Biochemist: How does a small helical protein grip a patch of hydrophobic side chains bordered by polar and acidic groups? That is the problem on the molybdopterin synthase sulfur carrier subunit from Basidiomycota.

The target sequence: MPSTPTVTVLYFAAASTATGLNSEEIELPTPRPFKLSSLSNLLISRYPGKGLEKVLESSQWSVDAEMVDNPDETVLTGGEEVAVICPVSGG

The starting 86-residue minibinder: SLRRRTLRKHQRYLRRIQRGEVSDREAMEIIEAVERDLIELRDNGVISEKSYNQYMFAAGVAAASPDNILGATAYLLKLVIKHLSR

This is the structural model for those sequences.
Amino acid sequence: MPSTPTVTVLYFAAASTATGLNSEEIELPTPRPFKLSSLSNLLISRYPGKGLEKVLESSQWSVDAEMVDNPDETVLTGGEEVAVICPVSGG
Amino acid sequence: SLRRRTLRKHQRYLRRIQRGEVSDREAMEIIEAVERDLIELRDNGVISEKSYNQYMFAAGVAAASPDNILGATAYLLKLVIKHLSR
Repeated sequence: MPSTPTVTVLYFAAASTATGLNSEEIELPTPRPFKLSSLSNLLISRYPGKGLEKVLESSQWSVDAEMVDNPDETVLTGGEEVAVICPVSGG
Repeated sequence: SLRRRTLRKHQRYLRRIQRGEVSDREAMEIIEAVERDLIELRDNGVISEKSYNQYMFAAGVAAASPDNILGATAYLLKLVIKHLSR
């Protein structure tokens, strides 16, 4: 395979704290439409015990600066910028 | 028009951030200006209540990102710019 498609994941607020990163380049697993919901699961498995699962569970997502309604219906092909927009603590 | 003026205003903010011309304090002021603009856009029917809620949520996230407020503010601006460019 000449290259593996990647996406750039942007972390803010609690997601940045959980990962220790502001951004990360993630290789998309082969070979099928790779869904945004699958990316969420992949990130959880990369950062076990960091509280990321709860952060992502309540987060909104955007892809290439467009808010996503349904991660299960959103396909990633490579080159996208994916943002984790986690809720602010409500008190 | 309100839509076009707001789009150009946010594009100017984004360009300044990308050029390294914005301090962390000024980034917070930009977030607050975006919040005021979102209220005006919704009140004038330029954006839907759903979009308003989504972008106000993103503004709150940006304000809660003190270790990367410039990056978070830039992304907030990209979201609104993309929406208004349609």

Structural biologist: It must cover the greasy surface without leaving buried polar groups unpaired. All structures and outcomes here are computed, with no experiment behind them.

Biochemist: The first trial gives the binder isoleucine in place of Phe57, valine in place of Tyr75 and methionine in place of Leu79. On the target, Phe57 covers Gln60 and Ile85 through Pro87; Tyr75 meets Leu10, Phe12 and Ala83 and hydrogen-bonds to Ser62 and the Ala65 backbone; Leu79 touches Ala65 and Met67. Is this likely to strengthen binding?

Structural biologist: No, it probably weakens it. Met79 adds the target's Ile85, but Ile57 only grazes its partners and Val75 keeps just the target's Phe12. The smaller side chains seem to leave gaps.

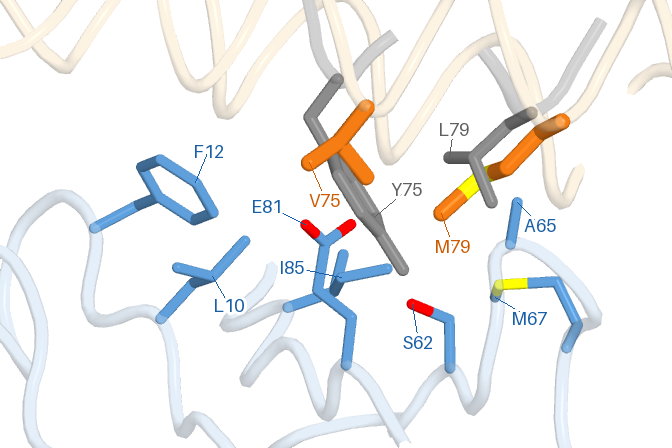
Valine in place of Tyr75 and methionine in place of Leu79 near the target's Phe12, Ser62 and Met67, with old side chains gray, new ones orange and target residues blue. Dashes in these pictures mark polar contacts in a single prediction; the discussion ignores those that don't recur across predictions.

Biochemist: Should I expect a boost from glutamate in place of Val61 and alanine in place of Ser65? They contact the target's Ile85 and Ala13 backbone, respectively.

Structural biologist: No, expect no change. Glu61 also reaches the target's Phe12 and hydrogen-bonds to its Cys86 backbone, while Ala65 loses serine's hydrogen bond. Gain and loss may cancel.

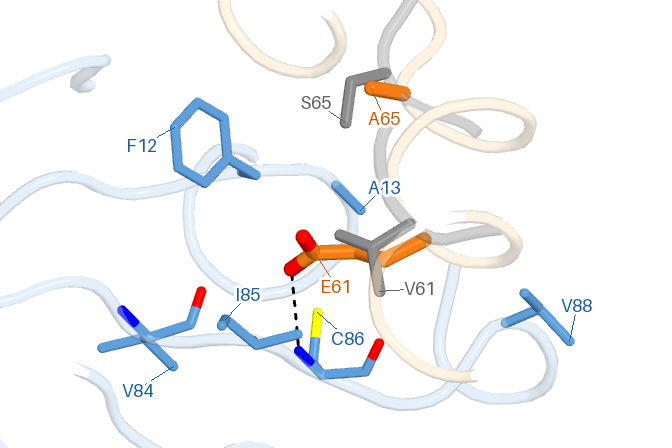
Glutamate in place of Val61 and alanine in place of Ser65, by the target's Phe12, Ala13 and Cys86.

Biochemist: Next come glutamate in place of Ser65, asparagine in place of Leu79 and leucine in place of Arg86, which forms a salt bridge with the target's Glu66. How should this rank against the running best?

Structural biologist: Far below it in predicted binding. Glu65 keeps the backbone bond, but the salt bridge goes, and Asn79 trades the target's Met67 for a hydrogen bond to its Ser62. That may poorly repay the lost hydrophobic cover.

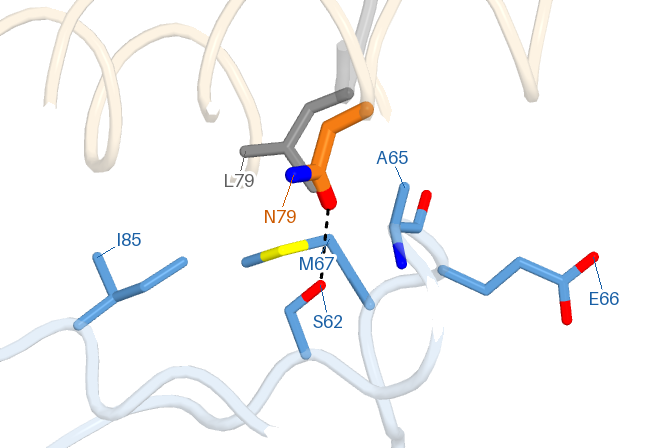
Asparagine in place of Leu79, by the target's Ser62, Ala65 and Met67.

Biochemist: Are methionine in place of Tyr55, leucine in place of Val61 and threonine in place of Leu79 likely to strengthen binding? Tyr55 only brushes the target's Met67.

Structural biologist: No, they probably weaken it. Leu61 gains the target's Phe12 and Cys86, but Met55 makes no lasting contact and Thr79 hardly reaches its partners. The binder's Ser65 hydrogen bond and Lys82 salt bridge also go, suggesting a shifted fit.

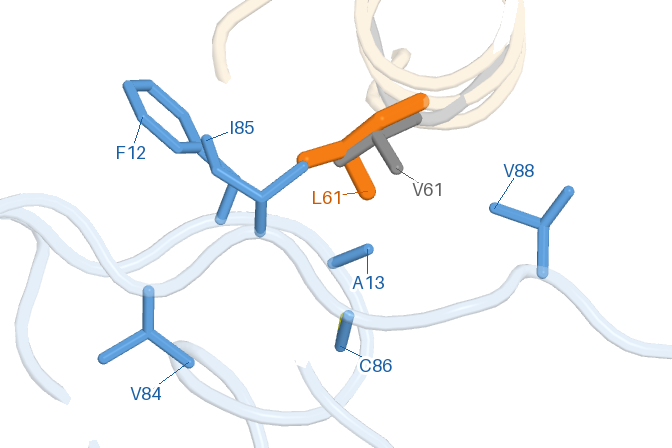
Leucine in place of Val61, by the target's Phe12, Ile85 and Cys86.

Biochemist: Should I expect a boost from threonine in place of Tyr75 and histidine in place of Gln54, which lies against the target's Met67?

Structural biologist: No, expect a steep decline. No reliable bound arrangement emerges, so contacts cannot explain it, though losing the tyrosine's reach is a plausible cause.

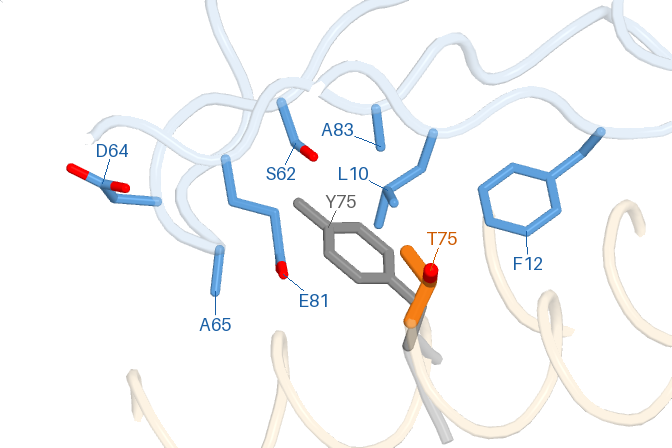
Threonine in place of Tyr75, with the target's Leu10, Phe12 and Ser62.

Biochemist: How would leucine in place of Phe57, phenylalanine in place of Leu79 and tyrosine in place of Arg86 rank, given the salt bridge that arginine makes?

Structural biologist: Below the running best, by prediction. Phe79 spreads onto the target's Ser62, Glu66 and Ile85, but Leu57 lets go of its Cys86 and Pro87, and Tyr86 finds no partner. The binder's Val61 and Tyr75 lose contacts too, so the new ring may crowd its neighbors.

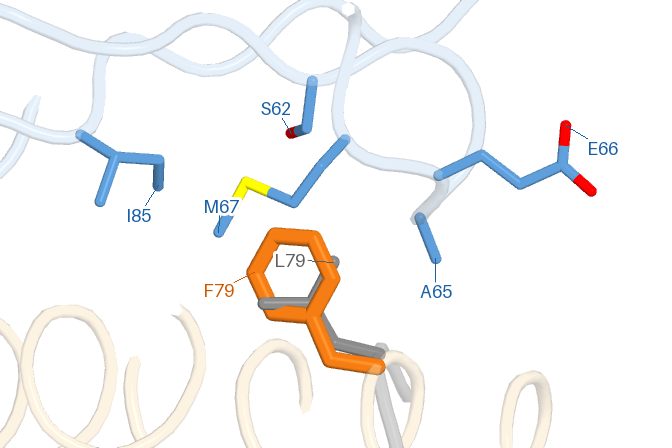
Phenylalanine in place of Leu79, by the target's Ser62, Met67 and Ile85.

Biochemist: Take phenylalanine in place of Tyr75, glutamate in place of Leu79 and glutamine in place of Asn68, which touches the target's Asn22. Is the predicted binding stronger?

Structural biologist: No, it is predicted to be much weaker. Gln68 adds the target's Phe12, but Phe75 lacks the hydroxyl for tyrosine's hydrogen bonds. Glu79 bonds to the target's Ser62 yet abandons its Met67, and the negative charge may be unwelcome near its Glu66.

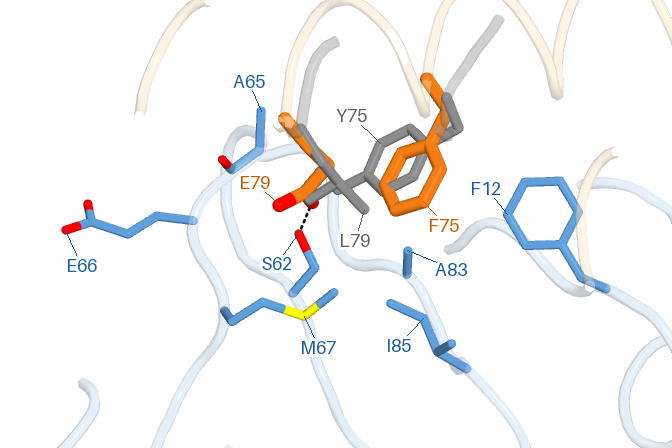
Phenylalanine in place of Tyr75 and glutamate in place of Leu79, by the target's Phe12, Ser62 and Glu66.

Biochemist: Should I expect a boost from methionine in place of Phe57 and asparagine in place of Asp67, a loop residue with no regular partner?

Structural biologist: Yes, a boost is likely, and this becomes the running best. Met57 retains the target's Gln60, Ile85 and Pro87, Asn67 brushes its Asn22, and the binder's Ala64 meets its Val88. A flexible side chain or one less negative charge might help; the trial cannot separate them.

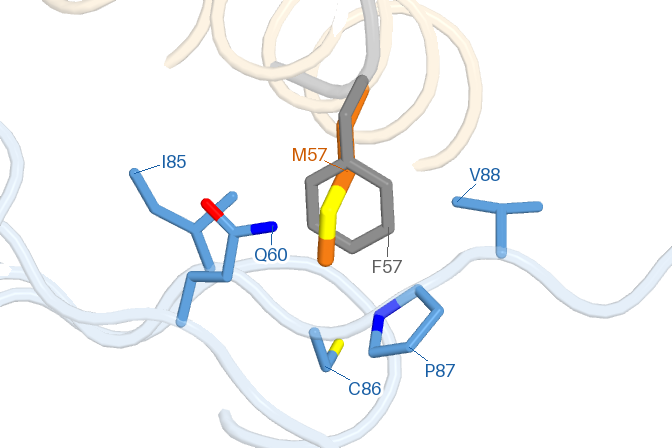
Methionine in place of Phe57, by the target's Gln60, Ile85 and Pro87.

Biochemist: From there, how do phenylalanine in place of Met57, methionine in place of Leu79 and glutamine in place of Glu35 rank? Glu35 has no steady target contact.

Structural biologist: Below the running best in predicted binding. Phe57 regains the target's Cys86, Met79 adds its Ile85, and Gln35 stays clear. Those added contacts don't explain the drop.

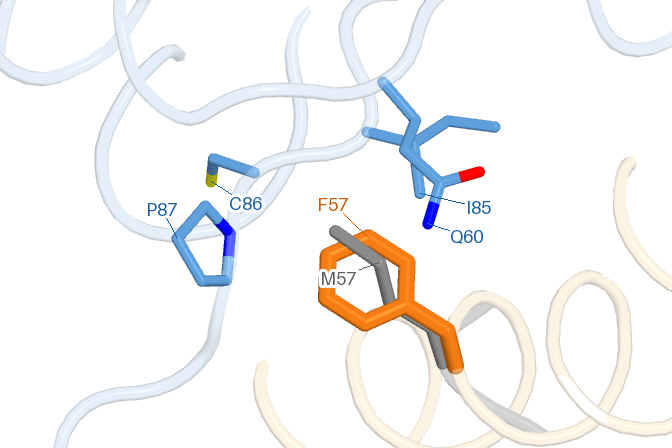
Phenylalanine in place of Met57, by the target's Gln60, Cys86 and Pro87.

Biochemist: Are methionine in place of Val61, proline in place of Ile69 and lysine in place of Arg86 likely to strengthen binding? Val61 now touches the target's Phe12 and Ile85; neither of the others holds a contact.

Structural biologist: Yes, likely, and all three carry forward. Met61 extends to the target's Cys86, Lys86 rests against its Glu66, and the binder's Tyr75 gains its Ile85. Pro69 stays off the target but may steady the start of the fourth helix. Leucine had similar reach at 61, so reach alone is not the explanation.

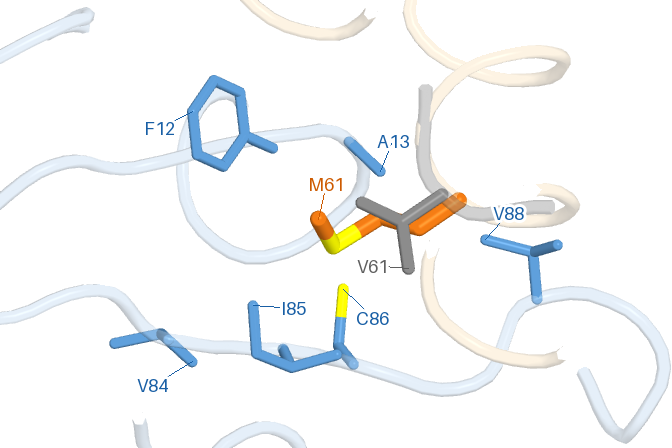
Methionine in place of Val61, by the target's Phe12, Ile85 and Cys86.

Biochemist: Should I expect a boost from asparagine in place of Arg8, arginine in place of Glu29 and phenylalanine in place of Tyr52? None engages the target.

Structural biologist: No, expect no change. Their replacements also stay clear, presumably leaving the interface as it is.

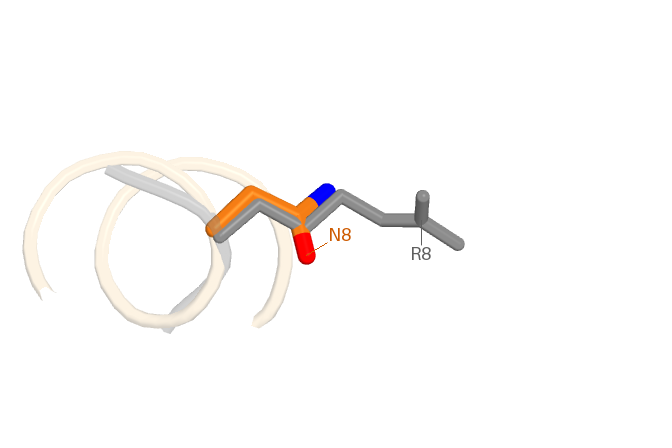
Asparagine in place of Arg8, with no target residue close enough to draw.

Biochemist: How does asparagine in place of Arg8 rank when paired with glutamate in place of Gln18, also off the interface?

Structural biologist: Level with the running best, as modelled. Neither reaches the target, and these first-helix positions seem tolerant of a change in charge.

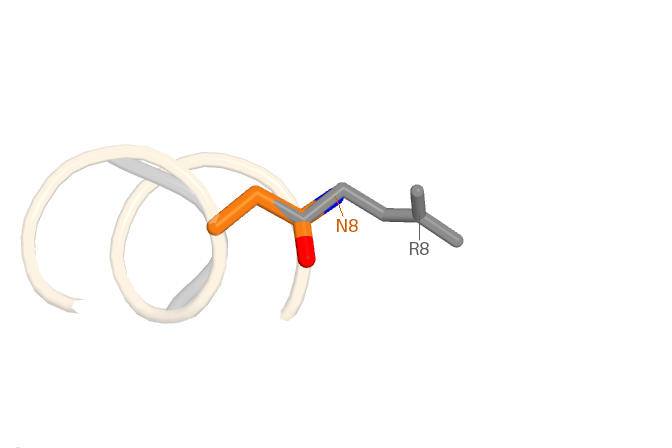
Asparagine in place of Arg8, shown without any nearby target residue.

Biochemist: Are lysine in place of Leu7, phenylalanine in place of Tyr52 and asparagine in place of Pro66 likely to strengthen binding? Again, none has a steady partner.

Structural biologist: Yes, likely, making this the running best. The new residues make no lasting target contact, but the binder's Asn67 now hydrogen-bonds to the target's Asn22. Removing the adjacent proline may let the loop settle, although that swap is not isolated.

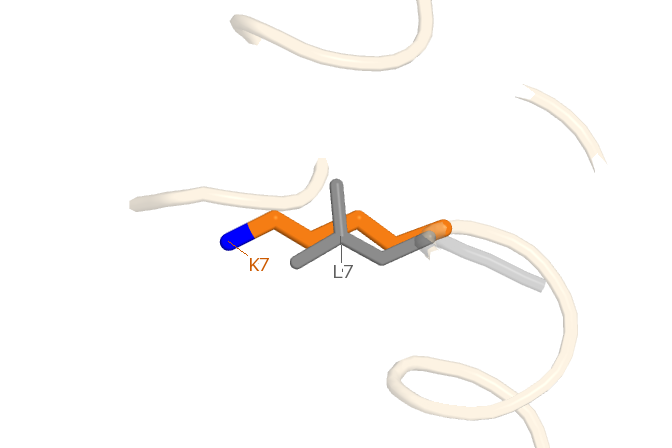
Lysine in place of Leu7, with no target residue within drawing range.

Biochemist: Should I expect a boost from phenylalanine in place of Met57, phenylalanine in place of Met61 and tyrosine in place of Leu79? Both methionines cover the target's Ile85 and Cys86, and the leucine its Ala65 and Met67.

Structural biologist: No, expect a large decline. The complex has no dependable geometry. Three new rings may overfill the interface, but that is a guess.

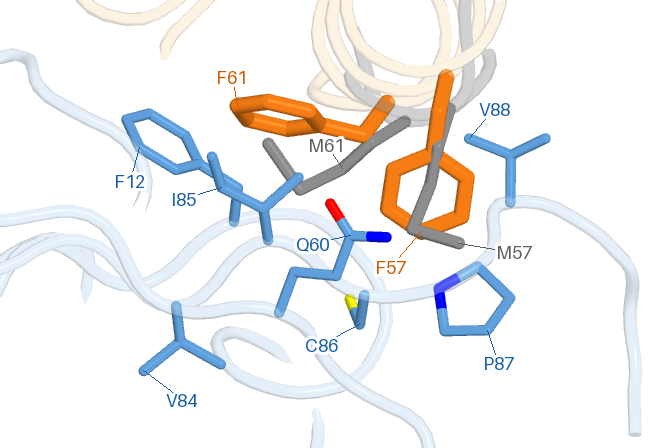
Phenylalanine in place of both Met57 and Met61, with the target's Phe12, Ile85 and Pro87.

Biochemist: How would arginine in place of Lys50 and threonine in place of Ala72 rank? The lysine pairs with the target's Asp69, and the alanine touches its Phe12.

Structural biologist: Far below the running best in predicted binding. Both contacts survive, yet the binder's Ser65 and Asn67 lose their hydrogen bonds and Met57 leaves the target's Ile85. Perhaps the branched threonine wedges the surfaces apart, though arginine may share the blame.

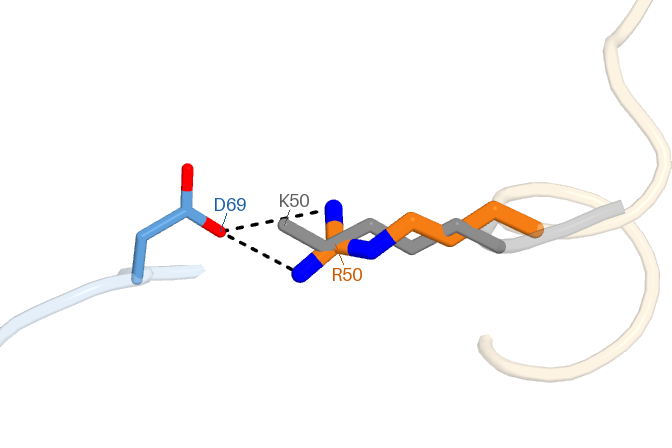
Arginine in place of Lys50, beside the target's Asp69.

Biochemist: Are alanine in place of Gly60, lysine in place of Ser65 and glutamine in place of Asn68 likely to strengthen binding? They respectively skim the target's Val88, bond to its Ala13 and touch its Asn22.

Structural biologist: No, they probably weaken it. Ala60 still only skims. The binder's Gln68 and Asn66 bond to the target's backbone at Tyr11 and Ala13, but hydrogen bonds from binder positions 54, 65 and 67 disappear. The loop seems to rearrange at a net cost.

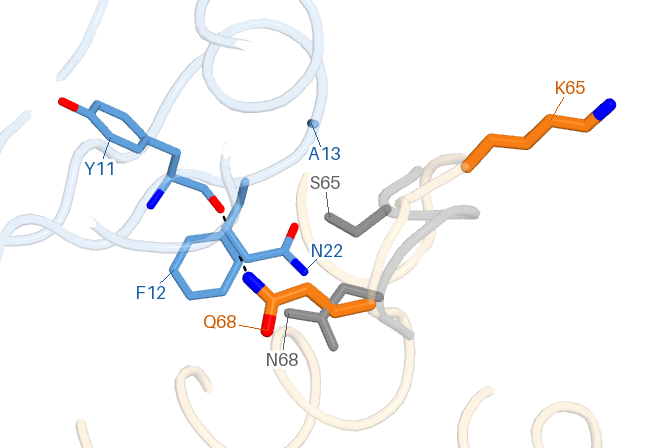
Glutamine in place of Asn68 and lysine in place of Ser65, by the target's Tyr11, Ala13 and Asn22.

Biochemist: Should I expect a boost from arginine in place of Met61, isoleucine in place of Ala72 and tyrosine in place of Leu79? The first two positions share the target's Phe12, and the third covers its Met67.

Structural biologist: No, expect a sharp decline. The binder has no convincing placement, leaving no contacts to interpret. Extra bulk and a buried charge are both suspects.

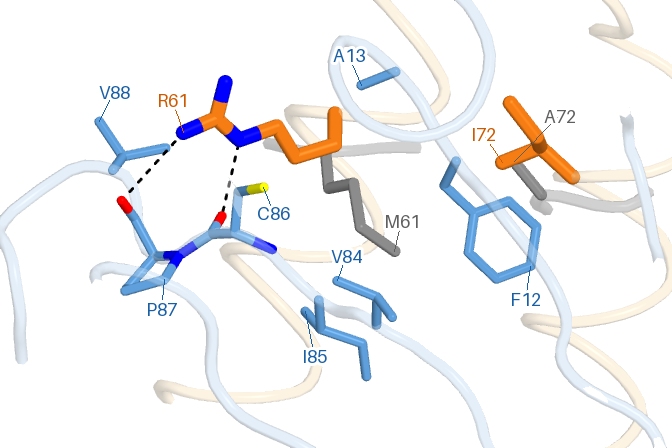
Arginine in place of Met61 and isoleucine in place of Ala72, with the target's Phe12, Ile85 and Cys86.

Biochemist: Which design comes out best, and what does this target want?

Structural biologist: The thirteenth trial's design is predicted to bind far better than the start, with a confidently modelled interface. It carries Lys7, Phe52, Met57, Met61, Asn66, Asn67, Pro69 and Lys86.

Its sequence: SLRRRTKRKHQRYLRRIQRGEVSDREAMEIIEAVERDLIELRDNGVISEKSFNQYMMAAGMAAASNNNPLGATAYLLKLVIKHLSK

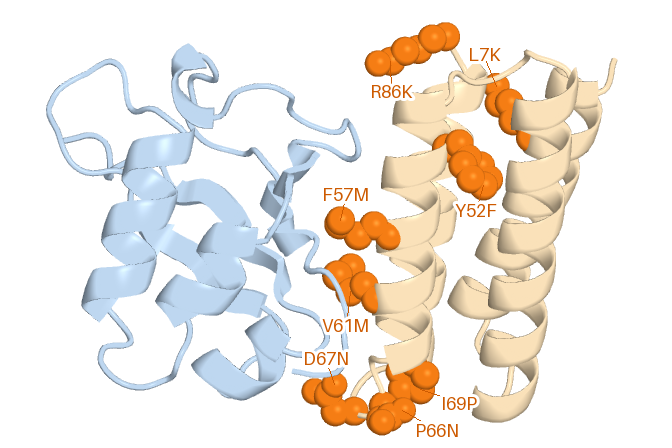
The whole final complex, with the target pale blue, the binder pale orange and side chains that differ from the start as orange spheres.

Structural biologist: The predictions favor flexible methionines at binder positions 57 and 61, over the target's Ile85 and Cys86, and a small alanine at 72 against its Phe12. They favor tyrosine at 75, whose ring covers hydrophobic surface while its hydroxyl bonds to the target's Ser62 and Ala65 backbone, and leucine at 79 against the target's Met67.

Around that core, they favor neutral polar binder residues: Gln54 for the target's Gln60, Ser65 for its Ala13 backbone, Asn67 for its Ser16 and Asn22, and Asn68 alongside. Binder lysines suit the acidic edge, with Lys50 at the target's Asp69, and Lys82 and Lys86 at its Glu66.

Since the swaps come in groups, each preference is an inference. Still, the predictions argue against shrinking Tyr75 or removing its hydroxyl, replacing Leu79, enlarging Ala72, or crowding the hydrophobic center with several new rings.